The target is a DUF4258 domain-containing protein from Methanomicrobia.

Target sequence: MVMIEYYKHAEDQIKERMIRKEEVEMTIKNPIEVVNGRDDRKIAHKVFDDKVLRVIYEKEDDKIIVVSAYRTNPRRYSRR

Starting minibinder sequence: MIKYKIAYLEEILDDIAEPSTSEEAKRKSRSYLSQIEKAKGSEDGQHAVYNKLAKSVEKLLQEDLALPQ

The two are predicted to dock like this:
Amino acid sequence: MVMIEYYKHAEDQIKERMIRKEEVEMTIKNPIEVVNGRDDRKIAHKVFDDKVLRVIYEKEDDKIIVVSAYRTNPRRYSRR
Amino acid sequence: MIKYKIAYLEEILDDIAEPSTSEEAKRKSRSYLSQIEKAKGSEDGQHAVYNKLAKSVEKLLQEDLALPQ
């Protein structure tokens, strides 16, 4: 079982962008793709309503800490 | 912490700078990334570049989202 936590800044951004924590956690648990970001962060992708949700997180032992999340254009991710 | 605000901008810009994005958006993304890299030497520099670029990066993201699929 993995614990998912959020930096305060990430929680504020997610609320401001009308992203649900449920969508973020679904993306982390069952992504269409996970890639490496800067500074050893991971980025998970999942499609919602014809947009891709990108979730940037750090993985530490048995927990994941969400750094940020935002929606982006699916054209770049529809087939990888 | 300022580093997470910078990380947010960088991940958006890296995404927009992908080869399939418009040439104008790619040029802007690369320019903004270069400015961020030049500022990474100090926390004051990172605050300054975030304050300078945050709205521009958000605008670029919203314009990209508005493109038809």

All structures and binding outcomes here are computed predictions, and none has been checked by experiment.

## Mutant 1: D14→W/D64→Y

D14→W/D64→Y is predicted to diminish binding relative to the starting design. Originally, binder D14 and D64 form salt bridges with target R38 and R76, respectively. Aromatic rings remove both charges, a plausible cost, but the mutant cannot be placed reliably on the target, so its contacts are unknown. The start remains the running best.

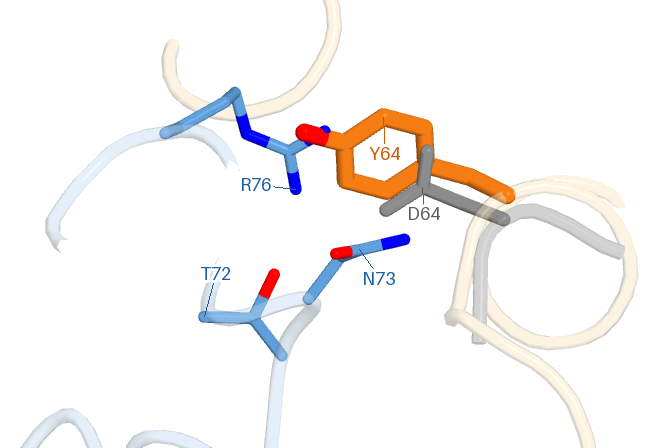
D64→Y is overlaid on the starting pose, with the old side chain gray, the new one orange, and target T72, N73 and R76 blue. Each close-up shows one of several predicted models, with close polar atoms joined by dashes; only those that persist from model to model count as bonds in the text.

## Mutant 2: Y8→D/E11→D

With Y8→D/E11→D, computed binding goes up sharply. Binder Y8 lay against target R17 and hydrogen-bonded to it, whereas D8 forms a salt bridge there and hydrogen-bonds to target H9 and S68. The shorter binder D11 retains contact with target I56 and Y70 but loses R38, I43 and R54. The polar network around D8 may explain the gain, though the changes are not separated. Both carry forward.

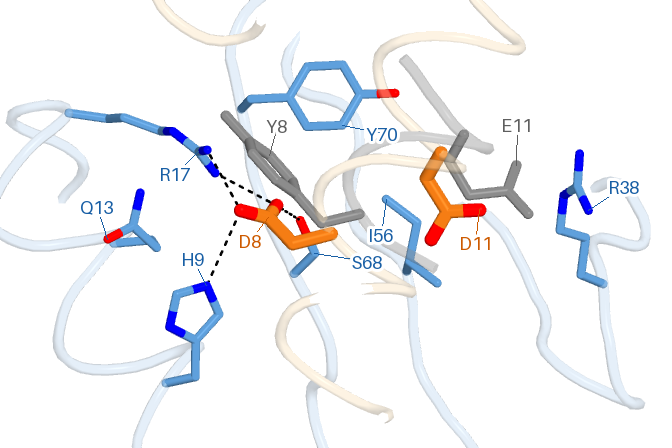
Y8→D/E11→D is shown with target H9, R17, R38, I56, S68 and Y70.

## Mutant 3: E58→N/L65→W

E58→N/L65→W reduces predicted binding and is dropped. In the binder's third helix, N58 offers target R17 only a hydrogen bond where E58 made a salt bridge. W65 keeps the leucine's packing against target K51, R71 and T72, trading a backbone hydrogen bond with K51 for one to the R71 backbone. Either lost charge or added bulk could be responsible.

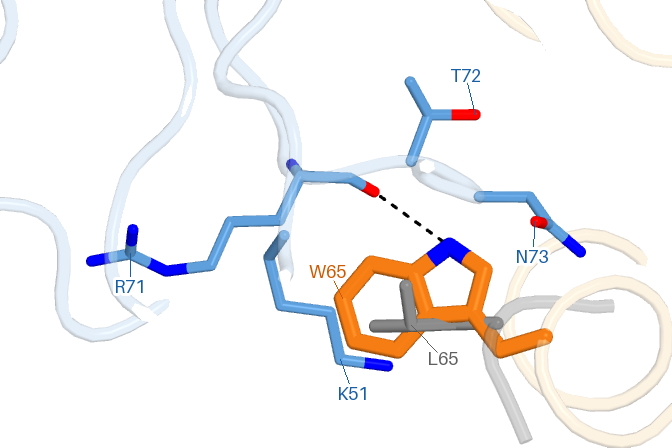
L65→W is shown beside target K51, R71, T72 and N73.

## Mutant 4: Q46→L

Q46→L is predicted to boost binding and joins the running best. Neither side chain at this third-helix position contacts the target consistently. Elsewhere, binder D11 gains a salt bridge with target R54 and a hydrogen bond to Y70, so the benefit may be indirect, perhaps through how the helices settle.

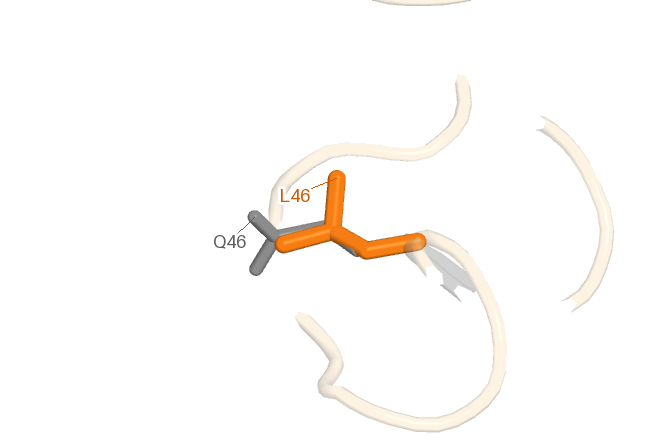
Q46→L is shown with no target residue close enough to draw.

## Mutant 5: K40→Q

After K40→Q, computed binding goes down, so lysine stays. This loop change removes a positive charge near target R38, which might seem helpful. However, binder E37 loses its salt bridge with R38 and binder Q69 leaves target P74, possibly outweighing any relief from repulsion.

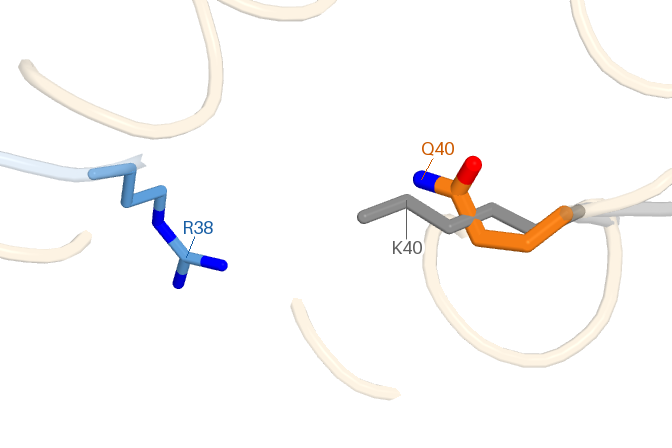
K40→Q is shown near target R38.

## Mutant 6: K5→Q/Y50→L

For K5→Q/Y50→L, predicted binding is reduced, and neither change is kept. Binder Q5 rests against target H9 as lysine did, while L50 loses the tyrosine's glancing contact with it. Binder D15 also loses a hydrogen bond to target Y77, and binder D64 its salt bridge with target R76. Neither change can be singled out.

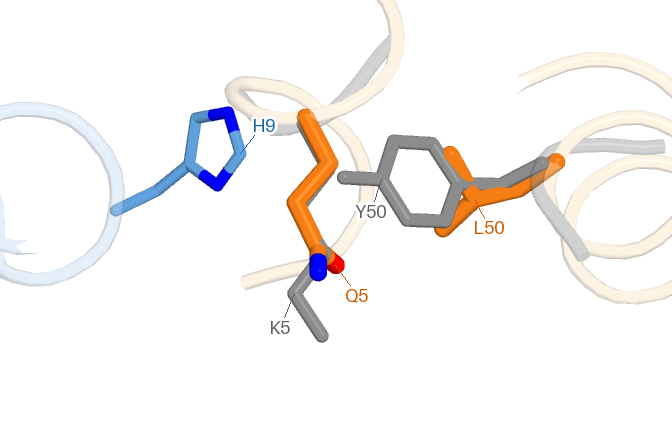
K5→Q/Y50→L is shown with target H9.

## Mutant 7: T21→P

T21→P is predicted to diminish binding and is set aside. The binder's loop threonine only grazes target R75, while proline packs against it, so the contacts do not explain the decline.

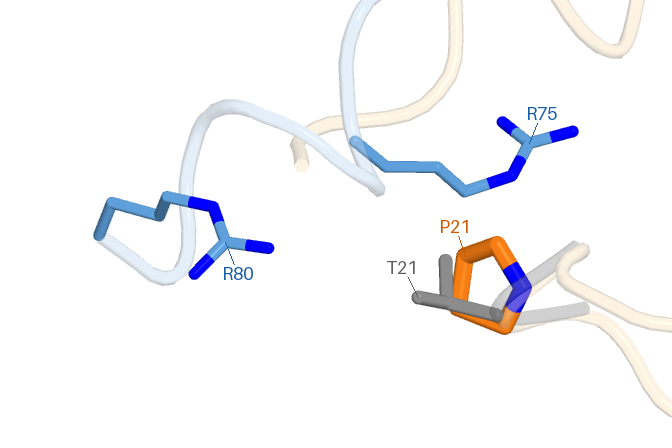
T21→P is shown with target R75 and R80.

## Mutant 8: D15→E

D15→E leaves predicted binding essentially unchanged. The longer acid keeps hydrogen bonds to target T72 and Y77 and the salt bridge with R76, but loses the bridge with R54. New packing of binder E18 and L67 against target R76 and R75, respectively, may compensate. The running best keeps D15.

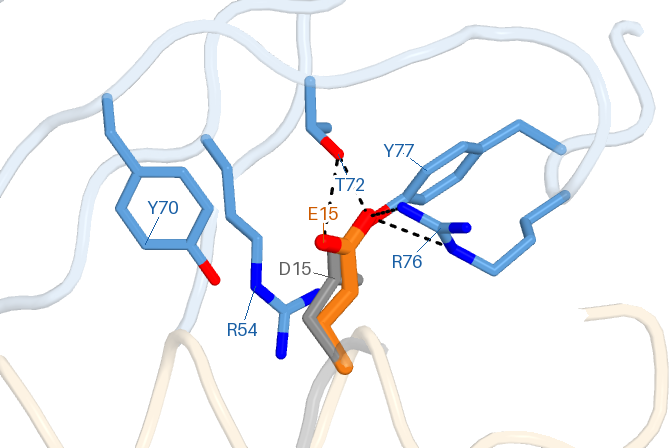
D15→E is shown among target R54, Y70, T72, R76 and Y77.

## Mutant 9: P19→H

With P19→H, predicted binding is improved, and the change carries forward. Proline in the binder's first helix hardly reached target R76, whereas histidine lies against R75. Binder D15 switches its salt bridge from target R76 to R75 and gives up hydrogen bonds to R76 and Y77, while binder Q69 picks up target N73 and R76. The gain may reflect this wider rearrangement along the target loop.

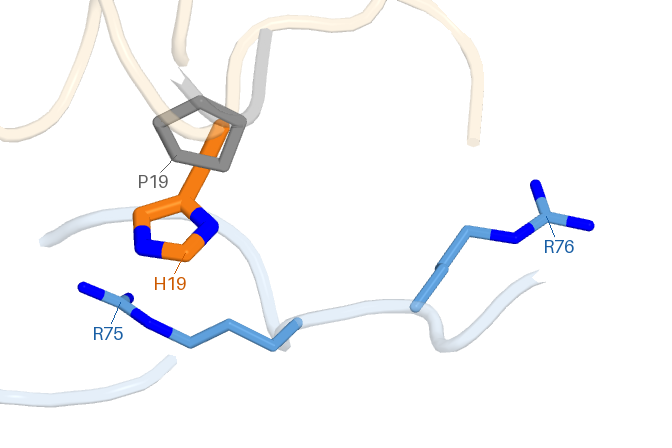
P19→H is shown beside target R75 and R76.

## Mutant 10: E10→Q

E10→Q leaves computed binding about level, and E10 stays. Glutamine still packs against target R38 but cannot form the salt bridge. That bridge may be dispensable because binder D14 and E37 also pair with this arginine.

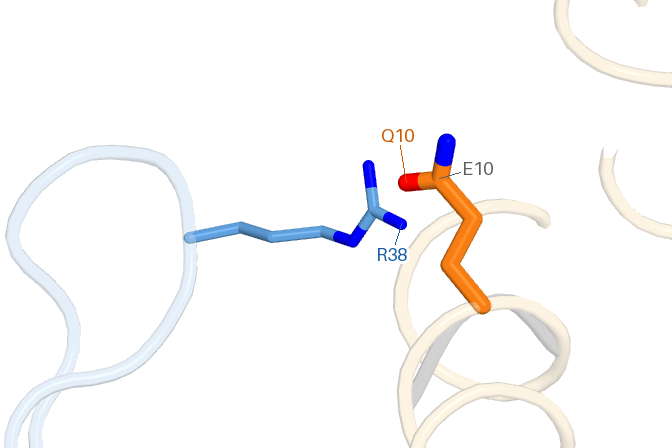
E10→Q is shown with target R38.

## Mutant 11: D14→W

D14→W alone is predicted to diminish binding greatly and is discarded. A salt bridge with target R38 gives way to a marginal contact, and binder D11 loses its bridge with target R54 and some contacts with Y70. Although binder D15 gains contacts, a small acid appears to suit position 14 much better than a bulky ring.

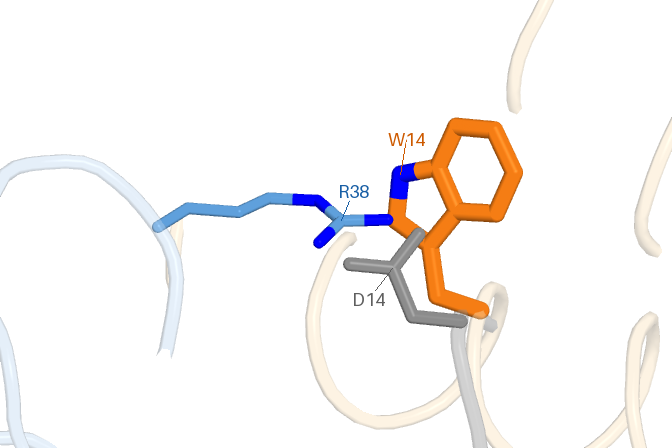
D14→W is shown beside target R38.

## Mutant 12: D8→L

With D8→L, computed binding goes down steeply, so D8 remains. Leucine packs against target I56, V67 and S68, but forfeits the salt bridge with R17 and hydrogen bonds to H9 and S68. Hydrophobic contact seems a poor substitute for that polar network.

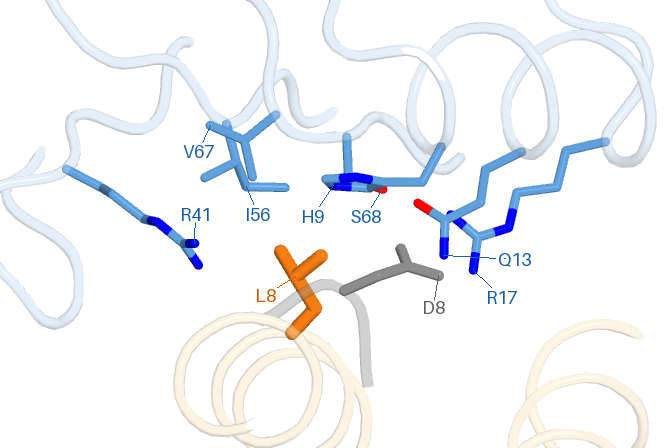
D8→L is shown among target H9, R17, I56, V67 and S68.

## Mutant 13: D11→Y/Q69→L

D11→Y/Q69→L greatly reduces predicted binding and is not kept. Binder Y11 spreads across target G37, R38, R41, I43 and I56 but lacks the aspartate's salt bridge with R54. At the binder's tail, L69 exchanges target N73 and R76 for P74. Binder D15 and H19 also lose target R75. The missing charge is a plausible cause, though either change could contribute.

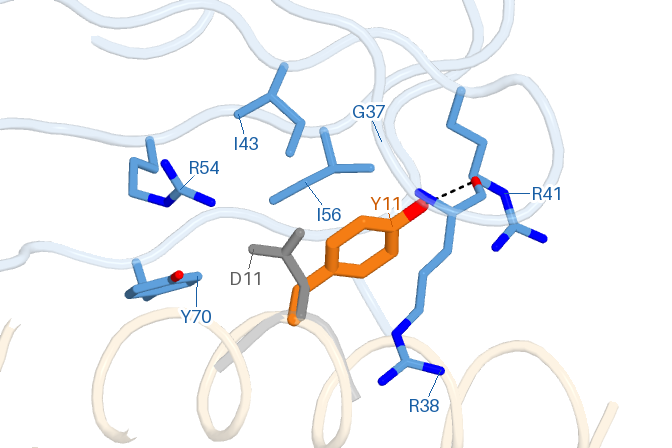
D11→Y is shown with target G37, R38, R41, I43, R54, I56 and Y70.

## Mutant 14: D11→W/D64→E

For D11→W/D64→E, computed binding falls far below the running best, which stands. Binder W11 contacts target R38, R41, I56, V67 and S68 but abandons R54 and Y70. Binder E64 trades a backbone hydrogen bond to target N73 for a salt bridge with R76, and binder Y4 loses its hydrogen bond to target Y7. A ring at position 11 again looks unfavorable, but is not tested alone.

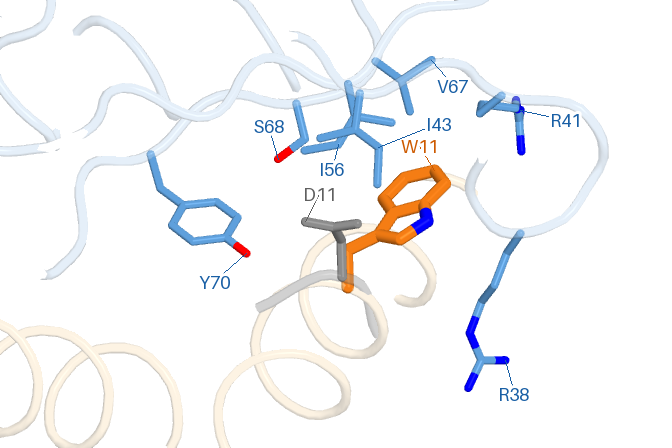
D11→W is shown with target R38, R41, I56, V67, S68 and Y70.

## Mutant 15: Q69→T

Q69→T makes little difference to predicted binding, and Q69 is retained. Threonine preserves packing against target N73 without the backbone hydrogen bond to R76, suggesting that this terminal bond adds little.

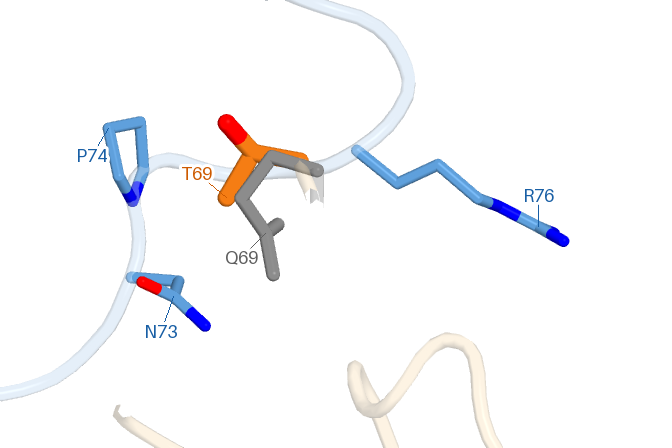
Q69→T is shown near target N73, P74 and R76.

## Mutant 16: I12→N

I12→N is predicted to diminish binding severely, so isoleucine stays. Asparagine still touches target Y70 but loses the backbone hydrogen bond to it. Neighboring binder D11 loses its salt bridge with target R54 and part of its contact with Y70. The hydrophobic isoleucine may hold this stretch of helix in position against the target strand.

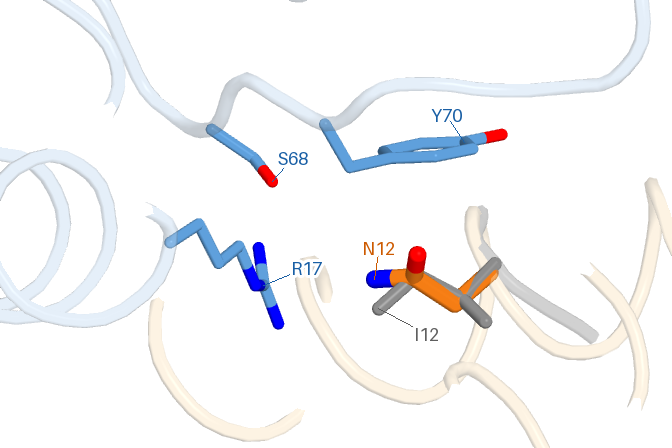
I12→N is shown with target R17, S68 and Y70.

## Mutant 17: H19→Q

With H19→Q, predicted binding holds roughly steady, and H19 is kept. Glutamine maintains packing against target R75 and adds a hydrogen bond to T72, while binder E18 gains a salt bridge with target R75. The extra contacts bring no clear benefit, so the shared packing may be what matters.

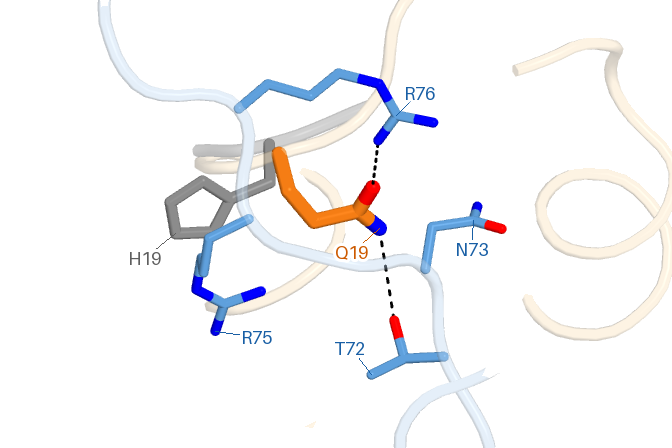
H19→Q is shown beside target T72, N73, R75 and R76.

## The final design

The overall best carries Y8→D/E11→D/P19→H/Q46→L. Its predicted binding is greatly improved over the start, and its interface is modelled with confidence.

Final sequence: MIKYKIADLEDILDDIAEHSTSEEAKRKSRSYLSQIEKAKGSEDGLHAVYNKLAKSVEKLLQEDLALPQ

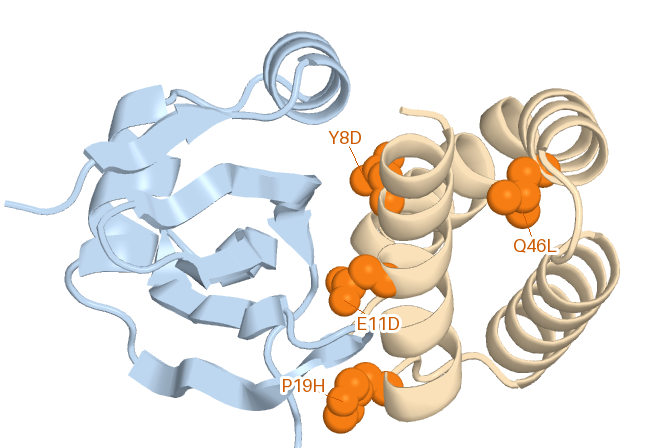
The final complex is shown with the target pale blue, the binder pale orange, and side chains that differ from the start as orange spheres.

## What this target wants

The predictions favor a first helix that presents short acids to the target's arginines. Binder D8 pairs with target R17 and hydrogen-bonds to H9 and S68, binder D11 meets target R54, and binder D14 meets target R38. Among these acids, hydrophobic I12 is favored against target Y70. Binder position 15 accepts either acid, position 19 takes histidine or glutamine against target R75, and positions 10 and 69 tolerate the polar replacements tried.

In the binder's third helix, E58 pairs with target R17, while L61 and L65 cover the target strand around Y70 to T72. Leucine is also favored at position 46, away from the interface.

The predictions argue against replacing the acids at binder positions 8, 14 and probably 11 with hydrophobic or aromatic side chains, even when these add packing. They also disfavor asparagine at 12, proline at 21 and glutamine at 40.